# Designing a nanobody against a COQ10 START domain protein

The target is Coenzyme Q-binding protein COQ10 START domain-containing protein.

Target sequence: MLLFVRCVTMENAMPQISRTALVPYSAEQMYQLVNDVKSYPQFIPGCTGSRVLESGPTQMTAAVDVSKAGISKTFTTRNTLTSNQSILMHLVDGPFKKLMGGWKFTPLSADACRIEFHLDFEFTNKLIELAFGRIFKELASNMVQAFTTRAKEVYSVA

Starting nanobody, numbered sequentially rather than by an antibody scheme: QVQLVETGGGLVQAGGSLRLSCAASGRGVNTATMAWFRQAPGTEREFVALISRGGSTEYADSVKGRFVISRDNDKNMAYLQMNSLKSEDTAIYYCGALILYYDDSRGQLDFGVYWGQGTQVTVSS

Co-folded model of the target and the binder:
């Protein structure tokens, strides 16, 4: 019996996507970059549009368009903001039964931090997964790399 | 404007067979991926089978080897041949269609998923 393997692989607390990076930019710099949702289409592969629908000091509602091969879909999240520390995402609208997760920014020094991205999601049904699932999974799996690359473009040139 | 109408449900003894049909009409149905889902009382709607416009198929593990999905693109019909039926196959069977459409507000294609009203299949022991 592979009980130990089954227990590890069946733990419901593990997110579907979990990515971490150590970056030579402050937690503030990385938080500001990730929270700038309107810029996402400039550098996130597969993201073709974004809109901030509501914005406040502790929350933001944003819509993001994800596209491949001319086919696109929009999803909307409500983000709970803890300045320079975390961005928690909850589903408002989109092709999911559930979507939740977010970002954490942990200072390592004044000029370096650890960034973490965690996401747990389930598509509404198999047809939606067939149409959109690969594009979304690729986008979500590459988010940390997209932001670390963008940070080099935005902060290192100056 | 997309309509999906299922027929062919009914009562059948375990070990028997039924054939479900789904007639699709409306804009875009000729490009659809067609699918069958089912929902038993007290459960979530679950995937059964799908067939792309080009004929590629996929099946849930629980029905592989017993169910066969097919389509007639000229008539915009999808069919589910259900053989060797078991009591656990008792459910409302829904036809689903994945259809591309043009989203004028974004100037791009998008997709929709459409459902029929369902047909009851009851397998008695």
């Amino acid at each position: 019996m592979l009980l130990f393997v089954r227990c590890v692989t069946m733990e419901n607390a593990m997110p579907q996507i979990s990515r971490t990076a150590l970056v030579p930019y402050s937690a503030e710099q990385m938080y500001q970059l990730v929270n700038d949702v309107k810029s996402y289409p400039q550098f996130i592969p597969g993201c073709t549009g974004s809109r901030v629908l509501e914005s406040g000091p502790t929350q933001m509602t944003a819509a993001v368009d994800v596209s491949k091969a001319g086919i696109s879909k929009t999803f909307t999240t409500r983000n709970t903001l803890t300045s320079n520390q975390s961005i928690l995402m909850h589903l408002v609208d989109g092709p999911f039964k559930k979507l939740m997760g977010g970002w954490k920014f942990t200072p390592l020094s004044a000029d370096a931090c650890r960034i973490e991205f965690h996401l747990d999601f389930e598509f509404t049904n198999k047809l939606i997964e067939l149409a959109f699932g690969r594009i979304f999974k690729e986008l979500a799996s590459n988010m940390v790399q997209a932001f670390t690359t963008r940070a080099k473009e935005v902060y290192s040139v100056a | 404007q997309v309509q999906l109408v299922e027929t062919g449900g009914g009562l059948v003894q375990a070990g028997g067979s039924l054939r479900l049909s789904c007639a699709a009409s409306g804009r875009g149905v000729n490009t659809a991926t067609m699918a069958w889902f089912r929902q038993a009382p007290g459960t979530e709607r679950e995937f059964v089978a799908l067939i792309s416009r080009g004929g590629s198929t996929e099946y849930a593990d629980s029905v592989k080897g017993r169910f066969v999905i097919s389509r007639d693109n000229d008539k915009n019909m999808a069919y589910l041949q259900m053989n060797s039926l078991k009591s656990e196959d008792t459910a409302i069977y829904y036809c689903g269609a994945l259809i591309l459409y043009y989203d004028d507000s974004r100037g791009q294609l998008d997709f929709g998923v459409y459902w029929g009203q369902g047909t009851q299949v009851t397998v008695s022991s």

Every structure and outcome here is a computed prediction, and none has been checked by experiment.

## The target's helix

Problem: Round 1 changes the starting nanobody, our first template, from E to R at position 58 and L to I at position 98. Which way does predicted binding move?

Solution: Sharply downward, with no dependable pose. In the template, E58 in CDR2 forms a salt bridge with the target's K126, while L98 in CDR3 rests on the target's L127 and A131. Arginine would replace attraction with repulsion, and isoleucine branches closer to the backbone. Either could be responsible.

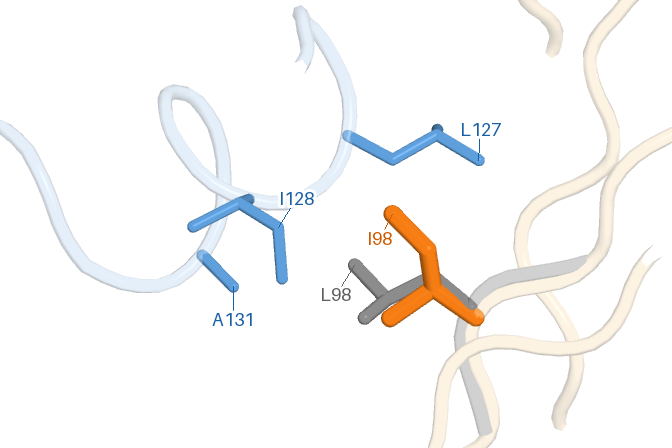
L to I at position 98, overlaid on the template's pose near L127, I128 and A131, with the old side chain gray, the new one orange and target residues blue. These views use one predicted model apiece and draw its polar contacts as dashes; the discussion ignores those that don't recur across predictions.

Problem: Round 2 tries L to Q at position 50 and F to R at position 111. Would this variant be expected to beat the template?

Solution: Probably not; it falls far short and cannot be placed reliably. L50 in CDR2 lies against the target's K126. F111 in CDR3 nestles among the target's K73, I128, A131 and F132, with a backbone hydrogen bond to K73. Both changes make hydrophobic contacts polar, and arginine seems especially unsuited to a greasy pocket beside a lysine.

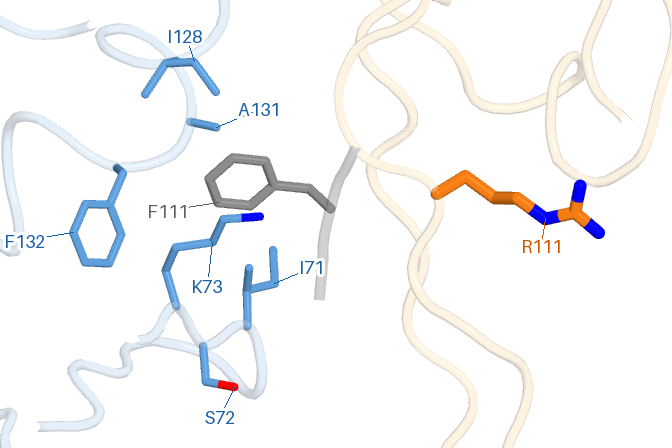
F to R at position 111, overlaid on the template's pose near the target's K73, I128, A131 and F132.

## The strand edge

Problem: Round 3 makes two CDR3 changes, L to I at position 100 and G to D at position 112. Does predicted binding improve?

Solution: Yes, an improvement, and both changes enter the template. I100 touches the target's I71, as leucine did. G112 had no steady partner, whereas D112 forms a salt bridge with the target's K73, which the nanobody's D110 already engages in the starting design. The added charge pairing is a plausible explanation, although neither change is tested alone.

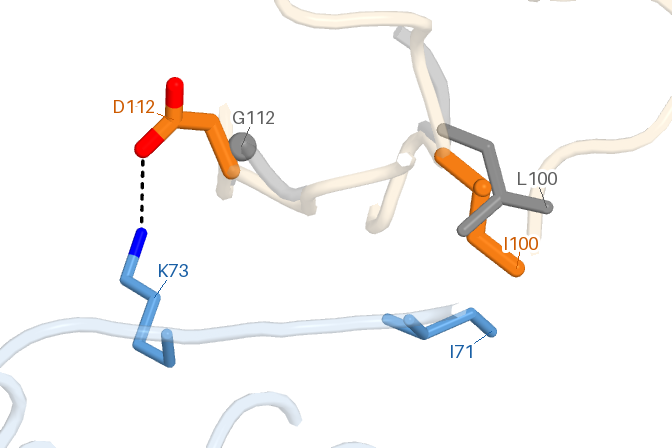
L to I at position 100 and G to D at position 112, with the target's I71 and K73.

Problem: Round 4 brings L to F at position 109 and F to L at position 111. In which direction is binding predicted to go?

Solution: Steeply down, and no convincing pose emerges. The template's L109 sits against the target's G70 and I71 and pairs its backbone with S72. F111 reaches the target's I71 as well as its earlier partners. A ring at 109 may crowd the backbone pairing, while leucine at 111 may underfill the pocket.

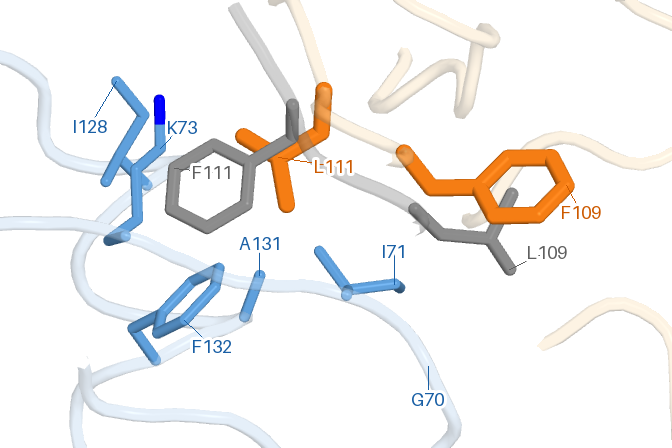
L to F at position 109 and F to L at position 111, with the target's G70, I71, K73 and F132.

## The hydrophobic patch between helix and strand

Problem: Round 5 introduces A to L at position 35 and L to S at position 98. If built, would it be expected to outdo the template?

Solution: Probably not; it fares far worse and has no trustworthy pose. A35 in CDR1 and L98 both touch the target's L127, and L98 also covers A131. Leucine may be too large for the space alanine occupies, while small, polar serine would likely leave hydrophobic surface uncovered.

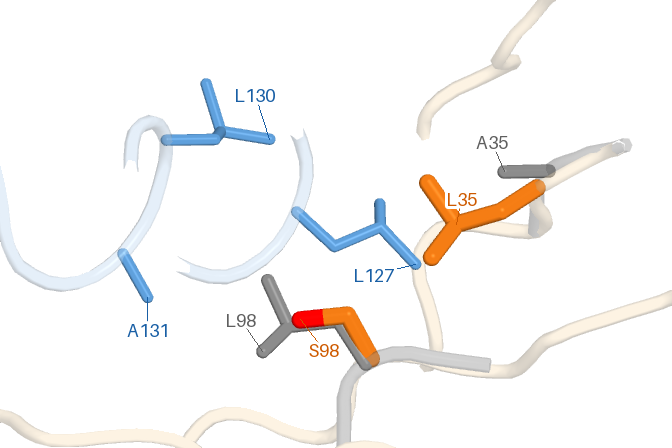
A to L at position 35 and L to S at position 98, overlaid on the template's pose near the target's L127, L130 and A131.

Problem: Round 6 combines L to G at position 50 with F to L at position 111. Is this a predicted improvement?

Solution: No, a large regression, with placement left uncertain. Glycine removes the side chain that lies against the target's K126, and leucine takes the ring out of the pocket around the target's I128 and F132. Lost packing at either site could account for it.

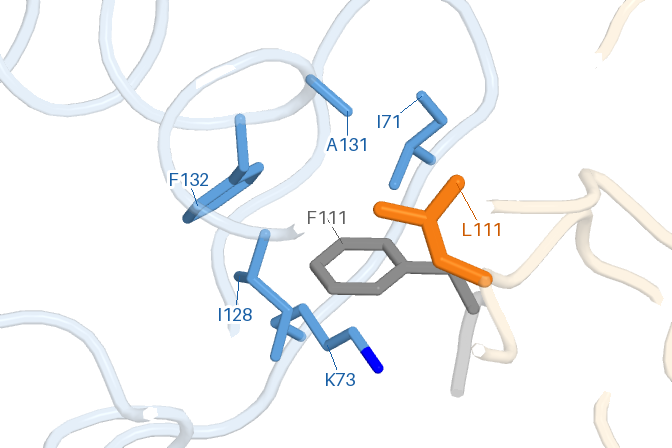
F to L at position 111, with the target's I71, K73, I128, A131 and F132.

Problem: Round 7 changes T to S at position 31 and I to Y at position 100. Where does predicted binding head?

Solution: Upward, and the template takes both changes. Position 31 in CDR1 has no steady target contact before or after. Y100 keeps the contact with the target's I71, and the nanobody's Q108 now also packs against the target's S72. The broad ring may cover I71 better, but the contacts do not establish which change helps.

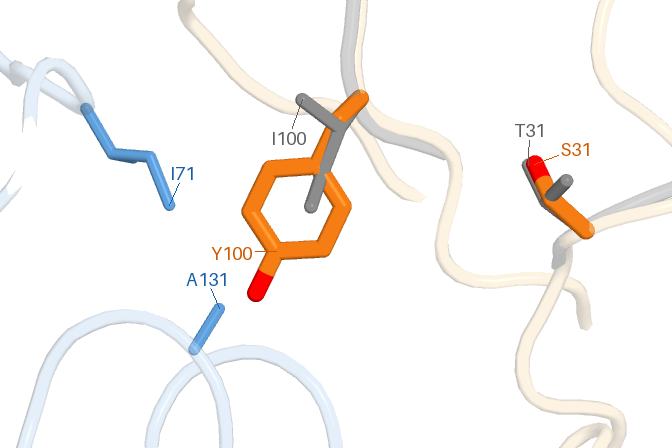
T to S at position 31 and I to Y at position 100, with the target's I71 and A131.

Problem: Round 8 offers E to D at position 58 and F to Y at position 111. Would we expect it to bind better than the template?

Solution: Probably not; it lands far behind, without a reliable pose. Aspartate keeps the charge of E58 but may be too short to reach the target's K126. Tyrosine keeps the ring of F111 but brings a hydroxyl toward the target's nonpolar I128, A131 and F132. Even conservative changes, taken together, can be costly.

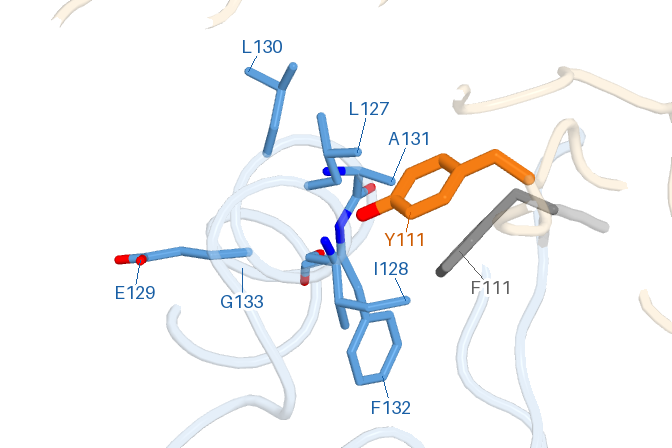
F to Y at position 111, overlaid on the template's pose beside the target's residues L127 through G133.

## The charged rim

Problem: Round 9 tests T to I at position 33 and Q to R at position 108. Does the prediction show better binding?

Solution: No, a regression. I33 in CDR1 touches the target's L130, as threonine did. R108 in CDR3 still packs on the target's S72, but trades glutamine's hydrogen bond there for one to T48 and a salt bridge with D65. Meanwhile the nanobody's R106 loses its own hydrogen bond to S72 and sits near the target's positive R51. The new salt bridge may not repay that disturbance, though I33 could also contribute.

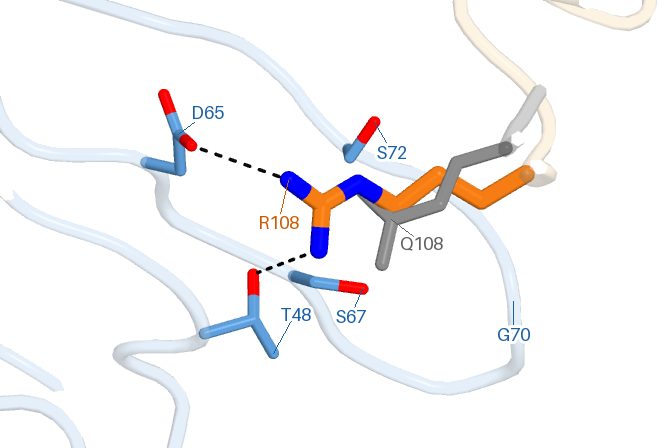
Q to R at position 108, with the target's T48, D65, S67, G70 and S72.

Problem: Round 10 pairs E to R at position 58 with Y to L at position 100. Which way does modelled binding shift?

Solution: Far downward, with no settled pose. R58 would face the target's K126 with a like charge, and L100 offers the target's I71 less surface than tyrosine does. Since the starting design docks with leucine at 100, the charge reversal is the stronger suspect.

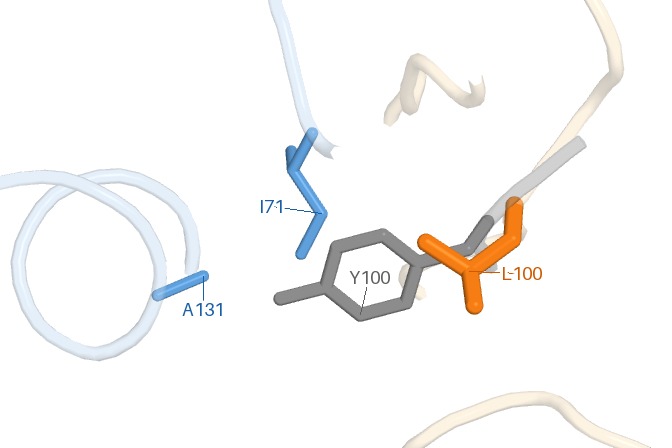
Y to L at position 100, with the target's I71 and A131.

Problem: Round 11 uses E to R at position 58 and A to W at position 97. Is it expected to surpass the template?

Solution: Probably not; it falls well short and finds no credible pose. The salt bridge to the target's K126 is again given up. A97, at the base of CDR3, only grazes the target's L127, and there may be no room there for tryptophan.

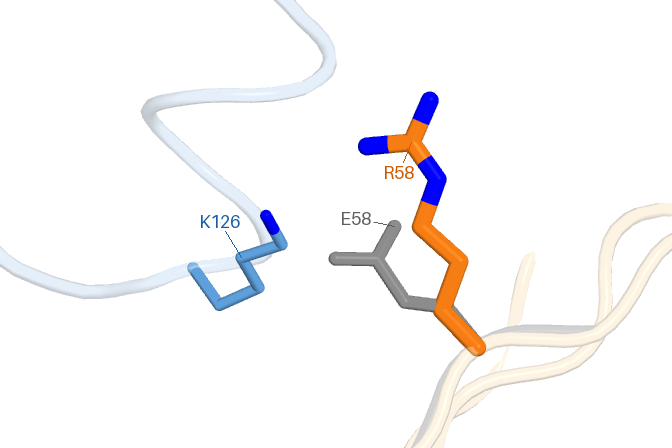
E to R at position 58, overlaid on the template's pose beside the target's K126.

## The CDR loops over the helix

Problem: Round 12 changes L to V at position 98 and V to M at position 113, both in CDR3. Is predicted binding improved?

Solution: No, a large regression, although a pose is retained. Both residues still touch the target's L127, but V98 loses A131 and M113 loses I128. Contact with the target's L130 passes from the nanobody's T33 to its L50. Valine seems too short and methionine differently shaped, so the helix is probably covered less snugly.

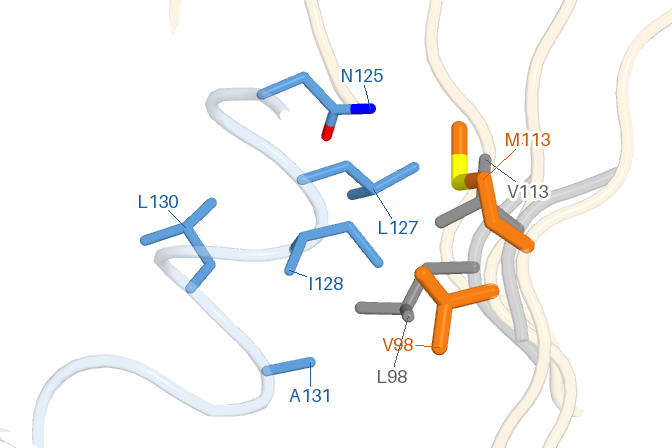
L to V at position 98 and V to M at position 113, with the target's L127, I128, L130 and A131.

Problem: Round 13 applies A to W at position 97 and L to Y at position 98. What is the predicted direction of binding?

Solution: Strongly downward, and the pose is uncertain. In the template, A97 just brushes the target's L127 while L98 spans L127 and A131. Two adjacent aromatic side chains may overfill this space or distort the base of CDR3.

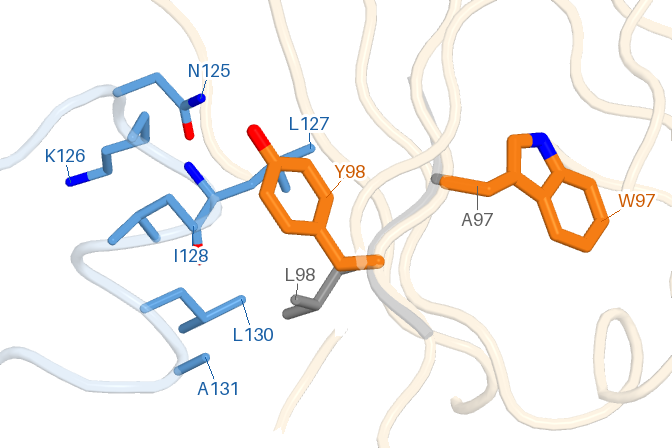
A to W at position 97 and L to Y at position 98, overlaid on the template's pose near the target's L127, I128 and A131.

Problem: Round 14 has L to M at position 98 and L to H at position 109. Should we expect it to beat the template?

Solution: Probably not; it trails badly, with no dependable placement. Methionine is hydrophobic but may fit the target's L127 and A131 less closely than leucine. Histidine puts a polar ring against the target's I71, which could unsettle the backbone hydrogen bonds from position 109 to the target's G70 and S72.

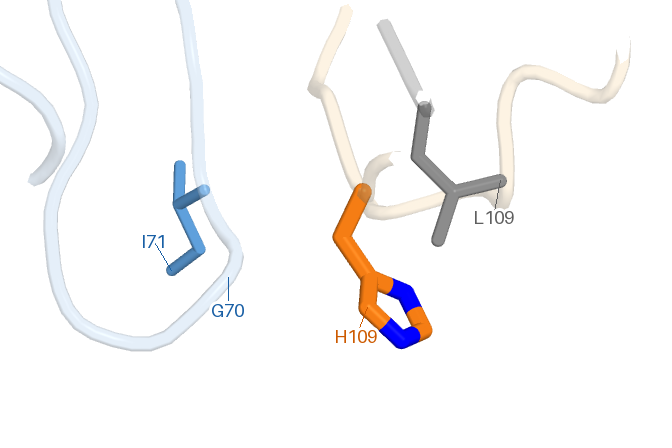
L to H at position 109, with the target's G70 and I71.

Problem: Round 15 joins L to I at position 98 with F to L at position 111. Does modelled binding get better?

Solution: No, a severe regression, lacking a convincing pose. L98 and F111 share the target's A131 and between them cover L127, I128 and F132. Both replacements remain hydrophobic, which suggests that shape matters here as well as greasiness.

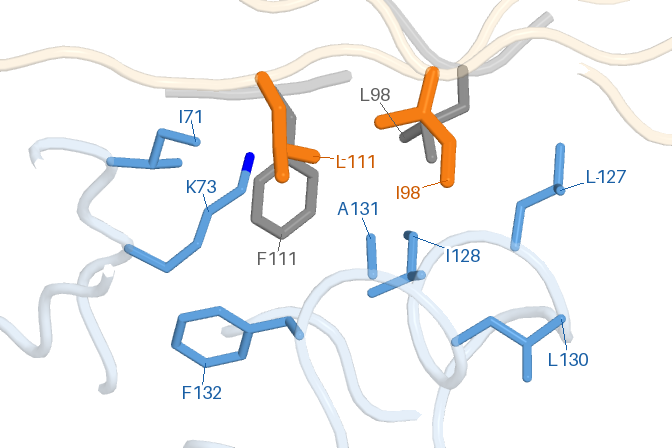
L to I at position 98 and F to L at position 111, with the target's L127, I128, A131 and F132.

Problem: Round 16 makes T to L at position 33 and Y to M at position 100. How does predicted binding move?

Solution: A long way down, with no reliable pose. The template's T33 meets the target's L130, and Y100 meets I71. Leucine may crowd the helix, and flexible methionine lacks tyrosine's flat face. Because position 100 accommodates leucine and isoleucine too, losing the ring is an incomplete explanation.

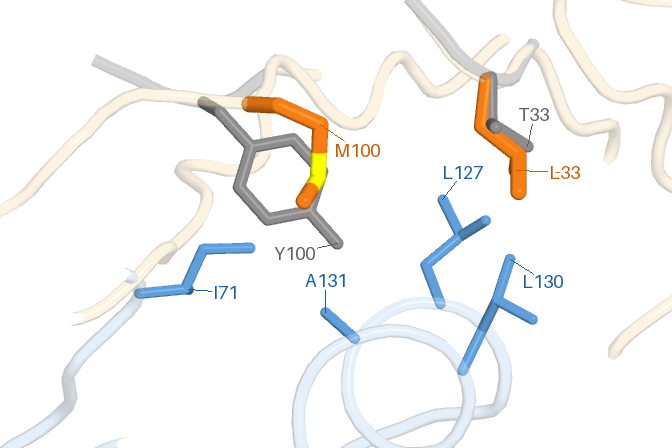
T to L at position 33 and Y to M at position 100, overlaid on the template's pose near the target's I71 and L130.

Problem: Round 17 tries S to R at position 52 and Y to R at position 102. Would it be expected to beat the template?

Solution: Most likely, yes, and both changes are kept. Neither old residue has a steady target contact. R52 in CDR2 only skims the target's L130, R102 in CDR3 has no lasting partner, and the nanobody's T33 loses its contact with L130. These contacts do not explain the gain.

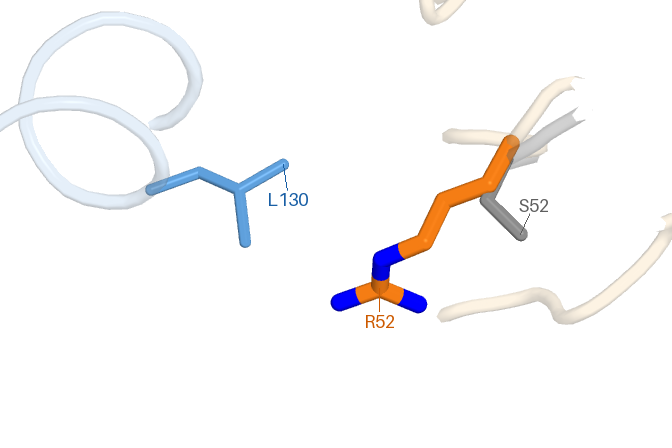
S to R at position 52, with the target's L130.

## The whole interface

The best design is the round 17 variant: QVQLVETGGGLVQAGGSLRLSCAASGRGVNSATMAWFRQAPGTEREFVALIRRGGSTEYADSVKGRFVISRDNDKNMAYLQMNSLKSEDTAIYYCGALIYYRDDSRGQLDFDVYWGQGTQVTVSS

It carries S31, R52, Y100, R102 and D112 from rounds 3, 7 and 17. Its modelled interface is confident, with Y100 touching the target's A131 as well as I71, and it is predicted to bind far better than the starting nanobody.

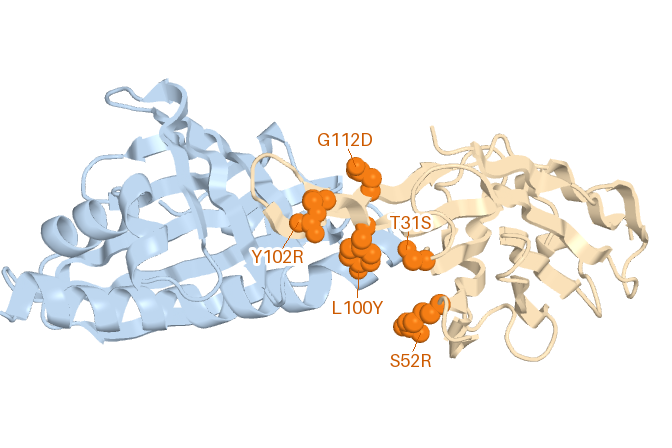
The final complex, with the target pale blue, the nanobody pale orange and side chains that differ from the start as orange spheres.

What does this target want? Because every change comes paired, preferences at single positions are inferences. The predictions favor closely fitted hydrophobic side chains over the target's helix: small A35, with F37, L98 and V113, around its L127, and F47 and L50 against its K126. They favor phenylalanine at nanobody position 111, between helix and strand, and a hydrophobic residue such as tyrosine at 100. Along the strand edge, they favor L109 with its backbone pairing, supported by hydrogen bonds from R106 and Q108.

Around this core, the predictions favor opposite charges: the nanobody's E58 with the target's K126, D110 and D112 with K73, R106 with D65, and E44 with K97. They argue against reversing the charge at 58, adding bulk at 33, 35 or 97, placing a second arginine at 108, and replacing L50, L98, L109 or F111, even with a close chemical relative.